Designing a nanobody against a DUF5615 domain-containing protein

A helical glutamate, surrounded by binder side chains both polar and hydrophobic, stands at the centre of this site on a DUF5615 domain-containing protein from a Flavobacteriales bacterium. The site also takes in nearby aspartates and a strand with hydrophobic residues between arginines.

Target sequence: MKFLIDENLSDKLAAHLDADHPGTQHVKHLRLAAQPDAQLWELARQDGFVILTQDDDFVELSALHGAPPKVVHLAMGNHTTPEWLGIIRANAPAIASFAADPDARLLVLR

Starting nanobody: QVQLVESGGGVVQPGRSLRLSCAASGSVSSIDIMGWYRQAPGKQRELVASINLISGRTNYADSVKGRFTISRDNSKNTMYLQMNSLKPEDTAVYYCYAIVLIGLFRPGDGGGFYWGQGTQVTVSS

This is the structural model for those sequences.
């Protein structure tokens, strides 16, 4: 699986995650920063991204439209890039199981 | 175990205002996010406005920014959508929704997504 990382998270996080998840992209590097969430949603659906976000808007889009795309929602406070990387790596088995589940649409990490 | 009941819809002339209400009951202390979506005939469902009940953060669709305001009365477990400067393109059925952030959302689980029955808003001269 590959992530599409929302502008509220660092593009350095995307670089680190690309090592574990080839094809991972930050919206800044796709020149989609400041674009509407609906446009990011459609790109993620078309190109097979899992959205990694702190933003409630993608939770709401998941509720309205379902998967694809799948969404991993980070429902915790602000963290540094190393802390986020540690959190994602600590949850790697759950994220992998979620990505492989054909019926799953949203995973909330708290 | 959350029930949502919308009210306040109606027929109004362009430029007028309406206020929609969404009364929540049941396990209301568990709700993390509330909001509104709308669906016009032959159109896809569109997110309109939302509020995170923990942080207080609000979000609006671009088409309604500056005209619509979402708010909550904590004492009554009621969410409101104030709709000012209404336009014919705002004509739709408006649905209240609530989200309880559970860890994993799958179709057969019922989950933490809850929807009201909808209220019609018609903006017509």
């Amino acid at each position: 699986m590959k992530f599409l990382i929302d502008e509220n998270l660092s593009d350095k996080l995307a670089a680190h995650l690309d090592a574990d998840h080839p094809g991972t992209q930050h919206v800044k590097h796709l020149r989609l920063a400041a674009q509407p969430d609906a446009q990011l949603w459609e790109l993620a659906r078309q190109d097979g991204f899992v959205i990694l976000t702190q933003d409630d808007d993608f939770v709401e889009l998941s509720a309205l439209h379902g998967a694809p795309p799948k969404v991993v929602h980070l429902a915790m406070g602000n963290h540094t890039t190393p802390e986020w990387l540690g959190i994602i790596r600590a949850n790697a088995p759950a994220i992998a199981s979620f990505a492989a589940d054909p019926d799953a649409r949203l995973l909330v990490l708290r | 175990q959350v029930q949502l009941v919308e009210s306040g819809g109606g027929v109004v002339q362009p430029g007028r205002s309406l206020r929609l209400s969404c009364a929540a009951s049941g396990s209301v202390s568990s709700i993390d996010i509330m909001g509104w979506y709308r669906q016009a005939p032959g159109k896809q469902r569109e997110l309109v406005a939302s509020i995170n009940l923990i942080s207080g953060r609000t979000n609006y669709a671009d088409s309604v920014k500056g005209r619509f305001t979402i708010s909550r009365d904590n004492s009554k477990n009621t969410m409101y959508l104030q709709m000012n400067s209404l336009k014919p393109e705002d004509t739709a059925v408006y649905y209240c929704y609530a989200i309880v952030l559970i860890g994993l959302f799958r179709p057969g689980d019922g989950g933490g997504f809850y929807w009201g029955q909808g209220t019609q808003v018609t903006v017509s001269s």

That glutamate is target E60. Numbering runs sequentially along each chain and follows no antibody scheme. All structures and outcomes here are computed rather than measured, with effects on binding estimated from models of the complex. Each round makes substitutions in the current lead, the best nanobody so far, and is compared with it.

1. Problem: How does D32E, in CDR1, affect the starting nanobody? Solution: It ranks far worse. Binder D32 forms a salt bridge with target R110, whereas the variant cannot be placed reliably on the target. Glutamate keeps the charge and adds only a methylene, so the known contact does not explain the drop.

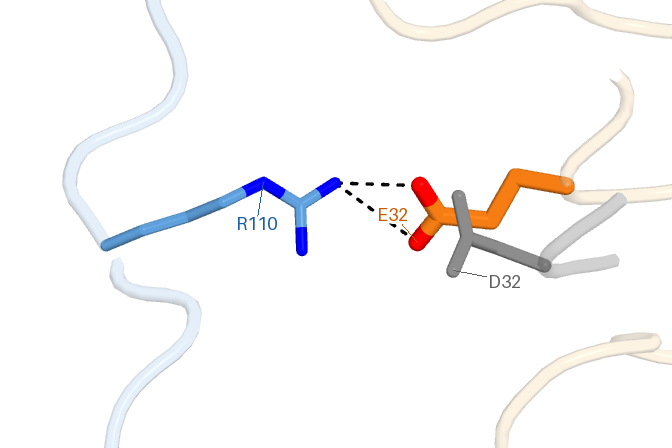
D32E beside target R110, with the old side chain gray, the new one orange and target residues blue. Dashes in these pictures mark polar contacts in a single prediction; some don't hold up in repeat predictions, and the text doesn't count them.

2. Problem: What follows from S50G in CDR2? Solution: Predicted binding is far worse, and the starting design remains the current lead. Binder S50 hydrogen-bonds to target E60. Glycine has no hydroxyl and makes the backbone more flexible. Either could matter, but no dependable model of the complex emerges to tell them apart.

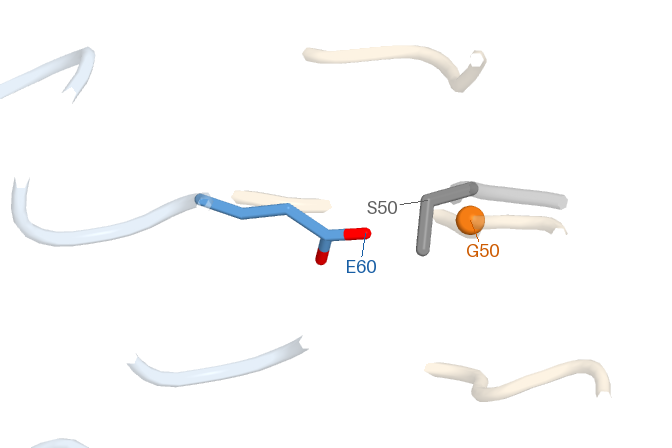
S50G shown with target E60.

3. Problem: How does P107E, in CDR3, compare? Solution: It ranks better and becomes the current lead. Proline rests against target D103. Glutamate keeps that contact, adds a hydrogen bond between their backbones, and lies against target R105, forming a salt bridge. The gain plausibly reflects both the charge and a backbone NH, which proline lacks.

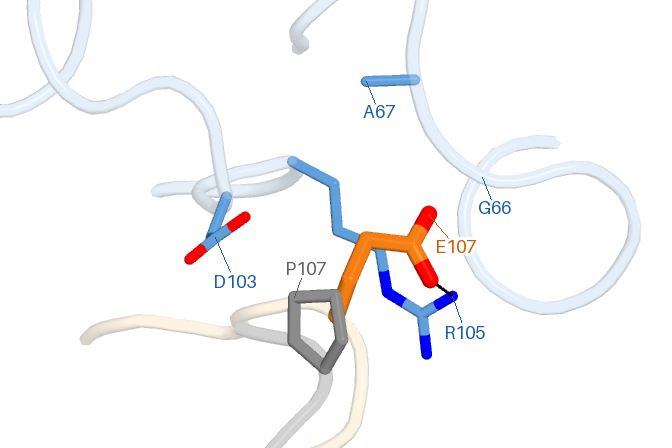
P107E among target G66, A67, D103 and R105.

4. Problem: With binder E107 in place, what does D32E do? Solution: This time the design is predicted to bind better, and E32 is kept. Both acids form a salt bridge with target R110, so the contacts do not explain the reversal from round 1. The effect appears to depend on the surrounding sequence.

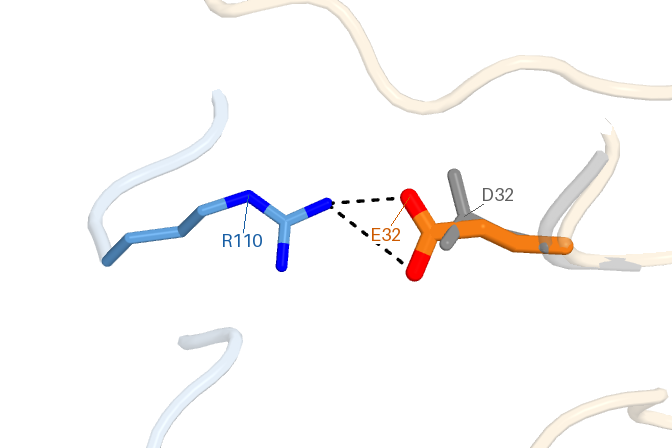
D32E next to target R110.

5. Problem: Where does N59R, in CDR2, rank? Solution: About level with the current lead, so it is not adopted. Asparagine's hydrogen bond to target D57 gives way to a salt bridge and close contact with the same residue. Trading one polar interaction for another may bring little net benefit.

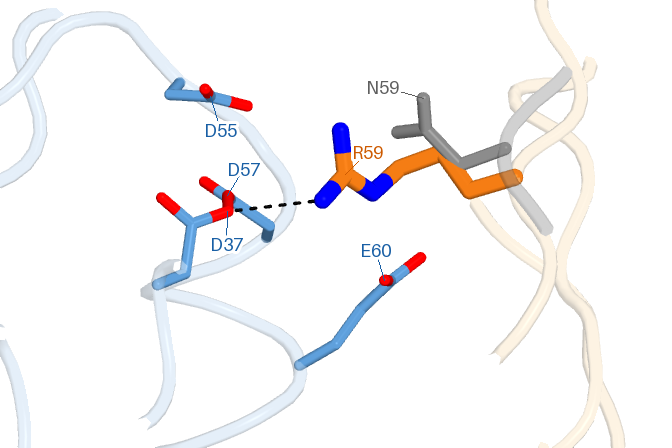
N59R with target D37, D55, D57 and E60.

6. Problem: What is the effect of R106Y in CDR3? Solution: The variant ranks far worse and is dropped. Binder R106 forms salt bridges with target D101 and D103 and touches target A104. The variant has no trustworthy bound arrangement, perhaps because neutral tyrosine cannot complement this acidic loop.

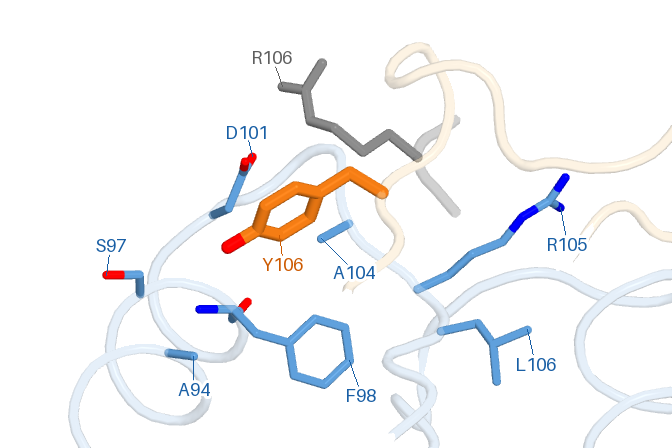
R106Y near target F98, D101, A104 and R105.

7. Problem: How does the nanobody respond to V100K in CDR3? Solution: Predicted binding is essentially unchanged, and the current lead stands. Neither valine nor lysine makes lasting contact with the target, which may be why such different side chains are tolerated.

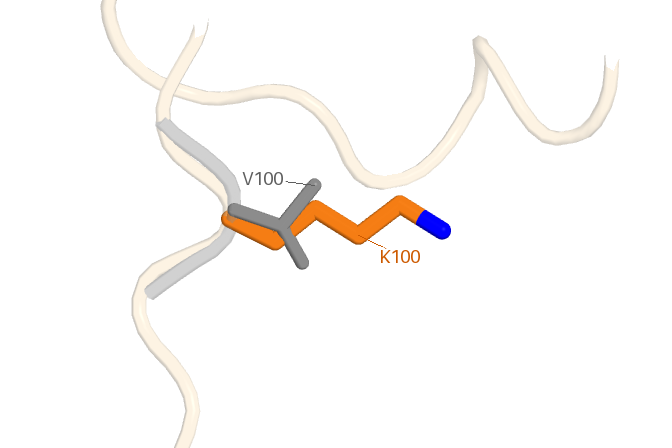
V100K, with no target residue close enough to draw.

8. Problem: What happens when I33R in CDR1 accompanies F105L in CDR3? Solution: The pair ranks far worse and is discarded. Binder I33 sits against target D56 and E60, while binder F105 hydrogen-bonds to the target strand's backbone and covers target L106 and V108. The new complex is too uncertain to interpret, and this round cannot divide the blame.

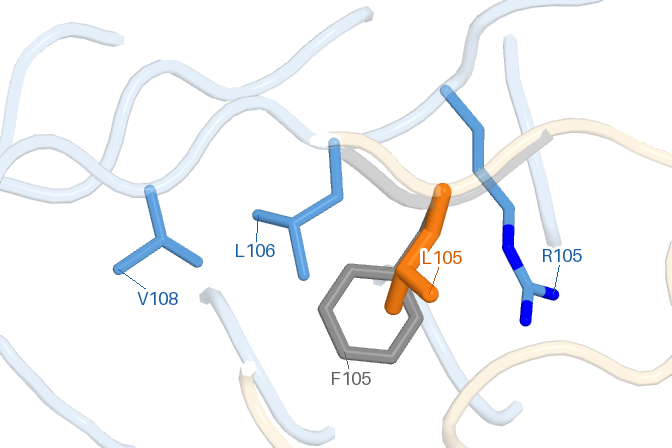
F105L beside target R105, L106 and V108.

9. Problem: How do N52E in CDR2 and L104Y and F113Y in CDR3 fare together? Solution: They are predicted to bind far worse, and none is kept. Binder N52 hydrogen-bonds to target D56, binder L104 meets target F98, and binder F113 lies against target A63, R105 and L106. No reliable placement is found for the variant. An acid facing an acid could be responsible, as could hydroxyls at hydrophobic contacts.

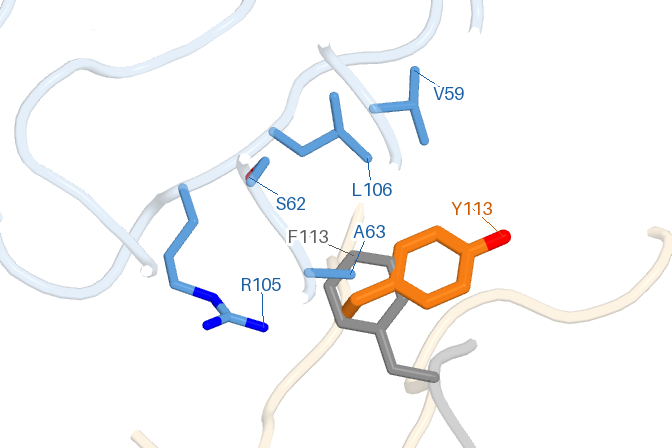
F113Y among target V59, S62, A63, R105 and L106.

10. Problem: What comes of combining N59R in CDR2 with V100K and G110D in CDR3? Solution: The combination ranks better, and all three carry forward. Where asparagine hydrogen-bonded to target D57, binder R59 forms salt bridges with target D55 and D57. Binder L101 also gains contact with target V59. Binder positions 100 and 110 have no persistent target contact before or after. N59R and V100K each changed little alone, which suggests a role for G110D or a joint effect.

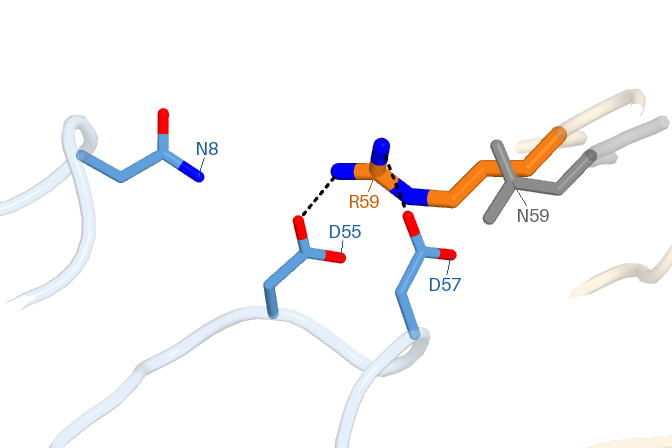
N59R with target N8, D55 and D57.

11. Problem: How does R59H, in CDR2, compare with the current lead? Solution: It ranks worse, so arginine stays. Histidine touches and hydrogen-bonds to target D57, but the salt bridges to target D55 and D57 disappear. A shorter, mostly neutral side chain seems less suited to spanning these acids.

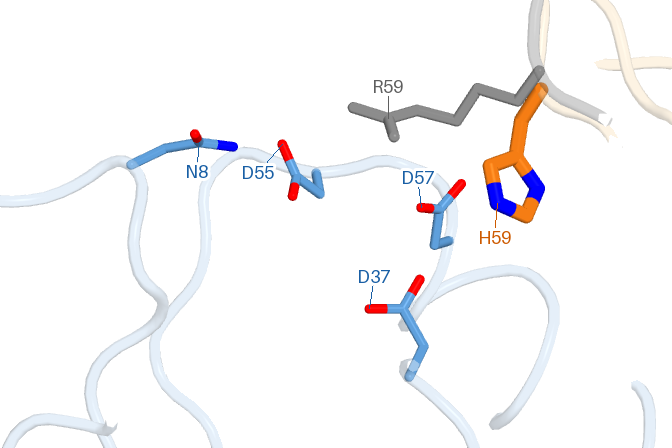
R59H near target N8, D37, D55 and D57.

12. Problem: What does L101D do in CDR3? Solution: The design is predicted to bind far worse and is set aside. Binder L101 nestles against target V59 and V108, and its backbone hydrogen-bonds to target R110. The aspartate variant yields no credible complex, possibly because putting a charge between valines is costly.

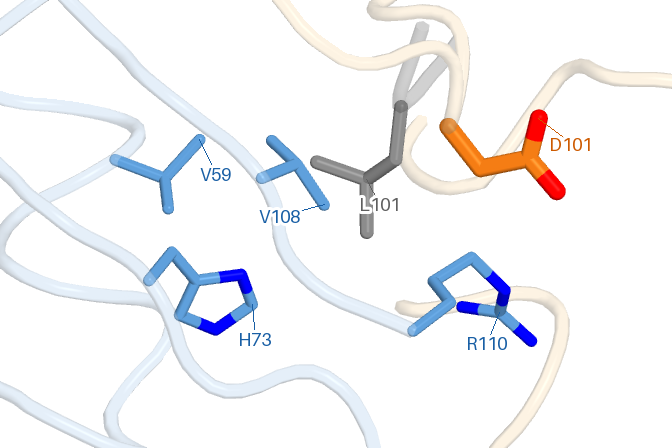
L101D with target V59, H73, V108 and R110.

13. Problem: How does the CDR3 substitution F105L fare alone? Solution: It ranks far worse, and phenylalanine is retained. Leucine preserves the backbone hydrogen bonds to target R105 and L106, but now leans on those residues and loses target V108. Binder L104 gains contact with target L107, while framework L47 loses target E60, L61 and L64. The aromatic ring may therefore help seat the whole nanobody.

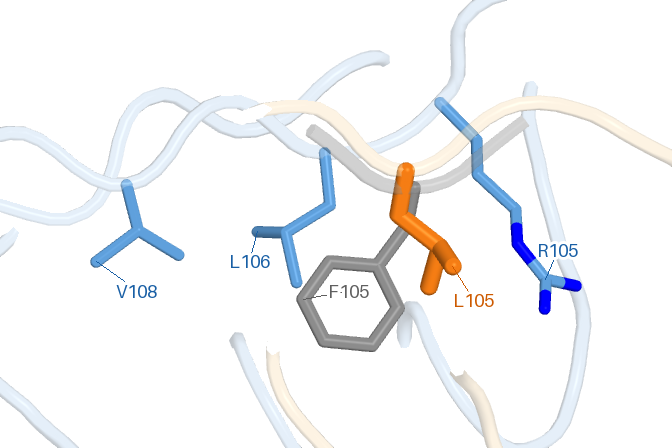
F105L alongside target R105, L106 and V108.

14. Problem: What results from S50I in CDR2 plus R106V in CDR3? Solution: Predicted binding is far worse, leaving the current lead unchanged. These nonpolar side chains cannot supply serine's hydrogen bond to target E60 or arginine's salt bridges to target D101 and D103, and the variant's placement is uncertain. Either loss could contribute, in line with rounds 2 and 6.

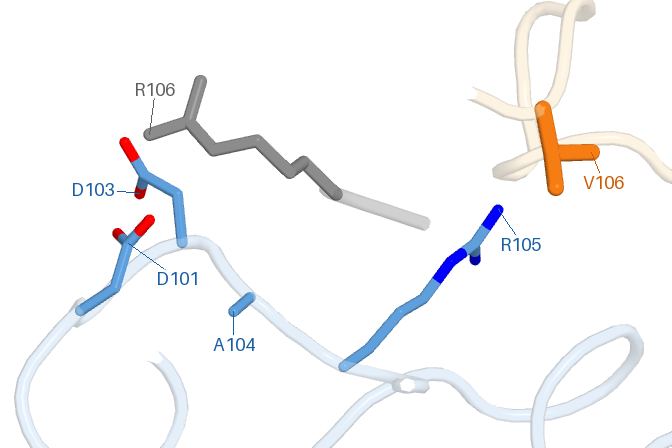
R106V overlaid on the earlier design's pose, with target D101, D103, A104 and R105.

15. Problem: Where do Y97F and G103P, both in CDR3, leave the design? Solution: It ranks better and becomes the current lead. Binder F97 still rests on target E60, without tyrosine's hydrogen bond. Binder P103 keeps glycine's backbone hydrogen bond with target V108. The contacts do not explain the gain. Proline may stiffen the loop in a useful shape, but neither substitution is tested alone.

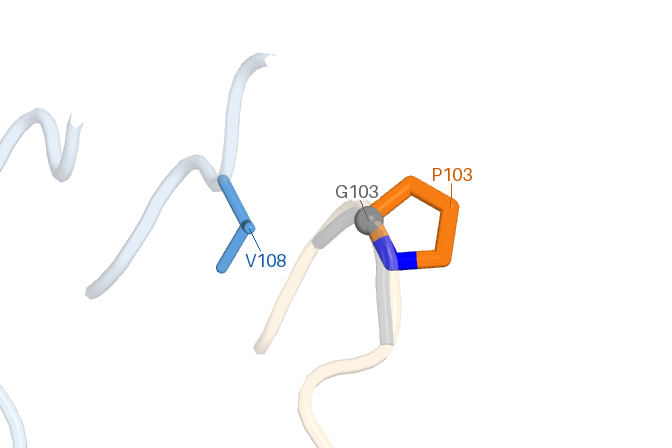
G103P beside target V108.

16. Problem: What is the effect of L101V in CDR3? Solution: The variant ranks far worse and is not kept. Valine still touches target V108 but loses target V59 and the backbone hydrogen bond to target R110. Binder I99 and F113 gain helix contacts, while framework Y37 and L47 lose target L64, and L47 also loses target E60. Hydrophobicity alone seems insufficient without leucine's reach.

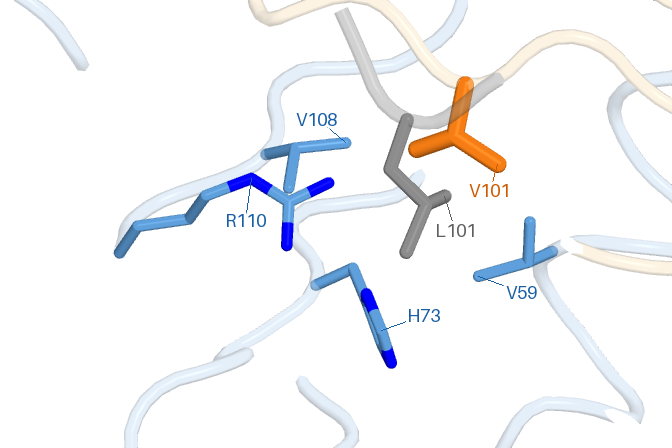
L101V among target V59, H73, V108 and R110.

17. Problem: How do F97Y, I102R and P103E act together in CDR3? Solution: The design is predicted to bind worse, so the current lead stands. Tyrosine regains its hydrogen bond to target E60. Binder position 102 still only grazes target V108, and position 103 keeps its backbone bond there. However, binder L101 and F105 lose contact with target V108, and binder F113 with target L106. Looser packing along the strand may outweigh the restored bond, though no single substitution can be blamed.

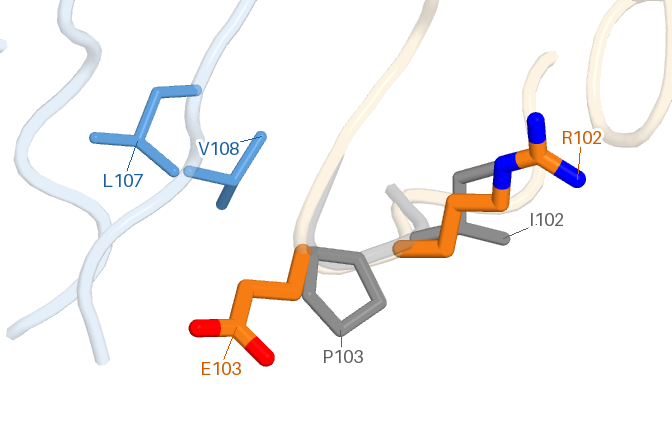
P103E and I102R near target L107 and V108.

18. Problem: How does L101E, in CDR3, compare? Solution: It ranks far worse, and leucine remains. Glutamate lies against target R110 and forms a salt bridge, giving up leucine's backbone hydrogen bond there and its contacts with target V59 and V108. Binder I99 gains target A63, while framework L47 loses target L64. The charge pair apparently cannot replace the hydrophobic fit.

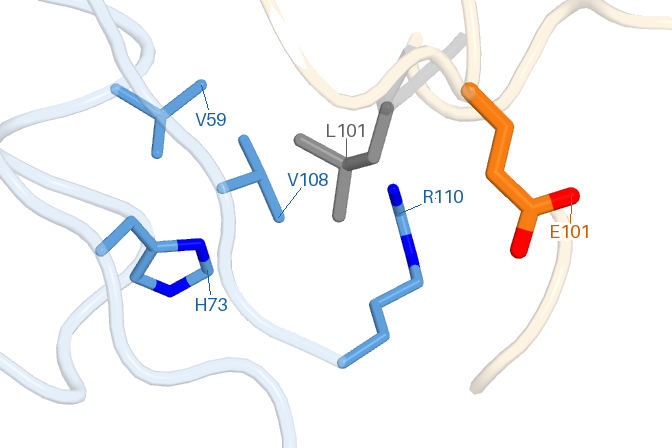
L101E beside target V59, H73, V108 and R110.

19. Problem: What follows from P103T with L104F in CDR3? Solution: The pair ranks worse and is not adopted. Threonine keeps the backbone hydrogen bond with target V108, and phenylalanine keeps leucine's contact with target F98 while adding target A104. These contacts leave the decline unexplained, although lost rigidity or added bulk could contribute.

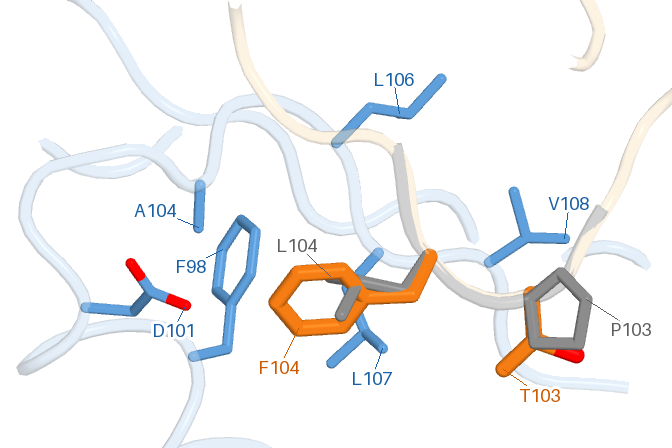
L104F and P103T with target F98, A104, L107 and V108.

The best design overall comes from round 15 and is predicted to bind far better than the start. It carries D32E, N59R, Y97F, V100K, G103P, P107E and G110D. In its confidently modelled interface, binder D110 also forms a salt bridge with target R105, and binder E107 hydrogen-bonds to the backbone of target A67.

Final nanobody: QVQLVESGGGVVQPGRSLRLSCAASGSVSSIEIMGWYRQAPGKQRELVASINLISGRTRYADSVKGRFTISRDNSKNTMYLQMNSLKPEDTAVYYCFAIKLIPLFREGDDGGFYWGQGTQVTVSS

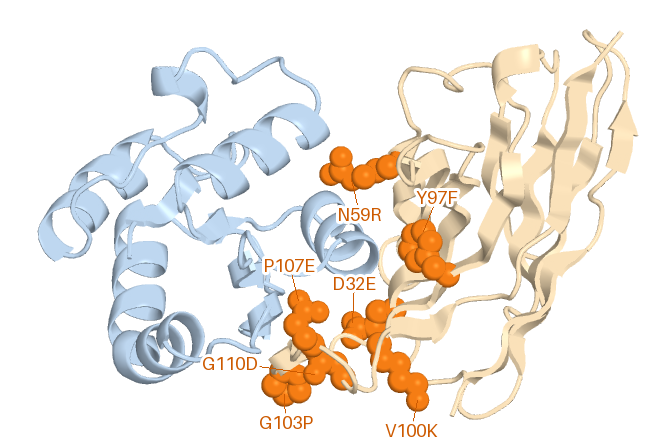
The whole final complex, with the target pale blue, the binder pale orange and side chains that differ from the start as orange spheres.

The predictions favor a CDR3 that pairs its backbone with the target strand and covers the hydrophobic surface beside it. Binder position 101 prefers leucine, which spans target V59 and V108, and position 105 prefers phenylalanine over target L106 and V108. Binder F97 and P103 are favored as a pair.

Around that core, the predictions favor complementary charges: binder R59 at target D55 and D57, binder R106 at target D101 and D103, binder E107 at target R105 and, once E107 is present, binder E32 at target R110. Target E60 appears to want a small hydrogen-bonding partner such as binder S50.

The models argue against shortening binder L101 or making it acidic, exchanging the ring of binder F105 for leucine, and removing the hydroxyl of binder S50 or the charge of binder R59 or R106. A new polar bond is not expected to pay for lost hydrophobic contact along the strand.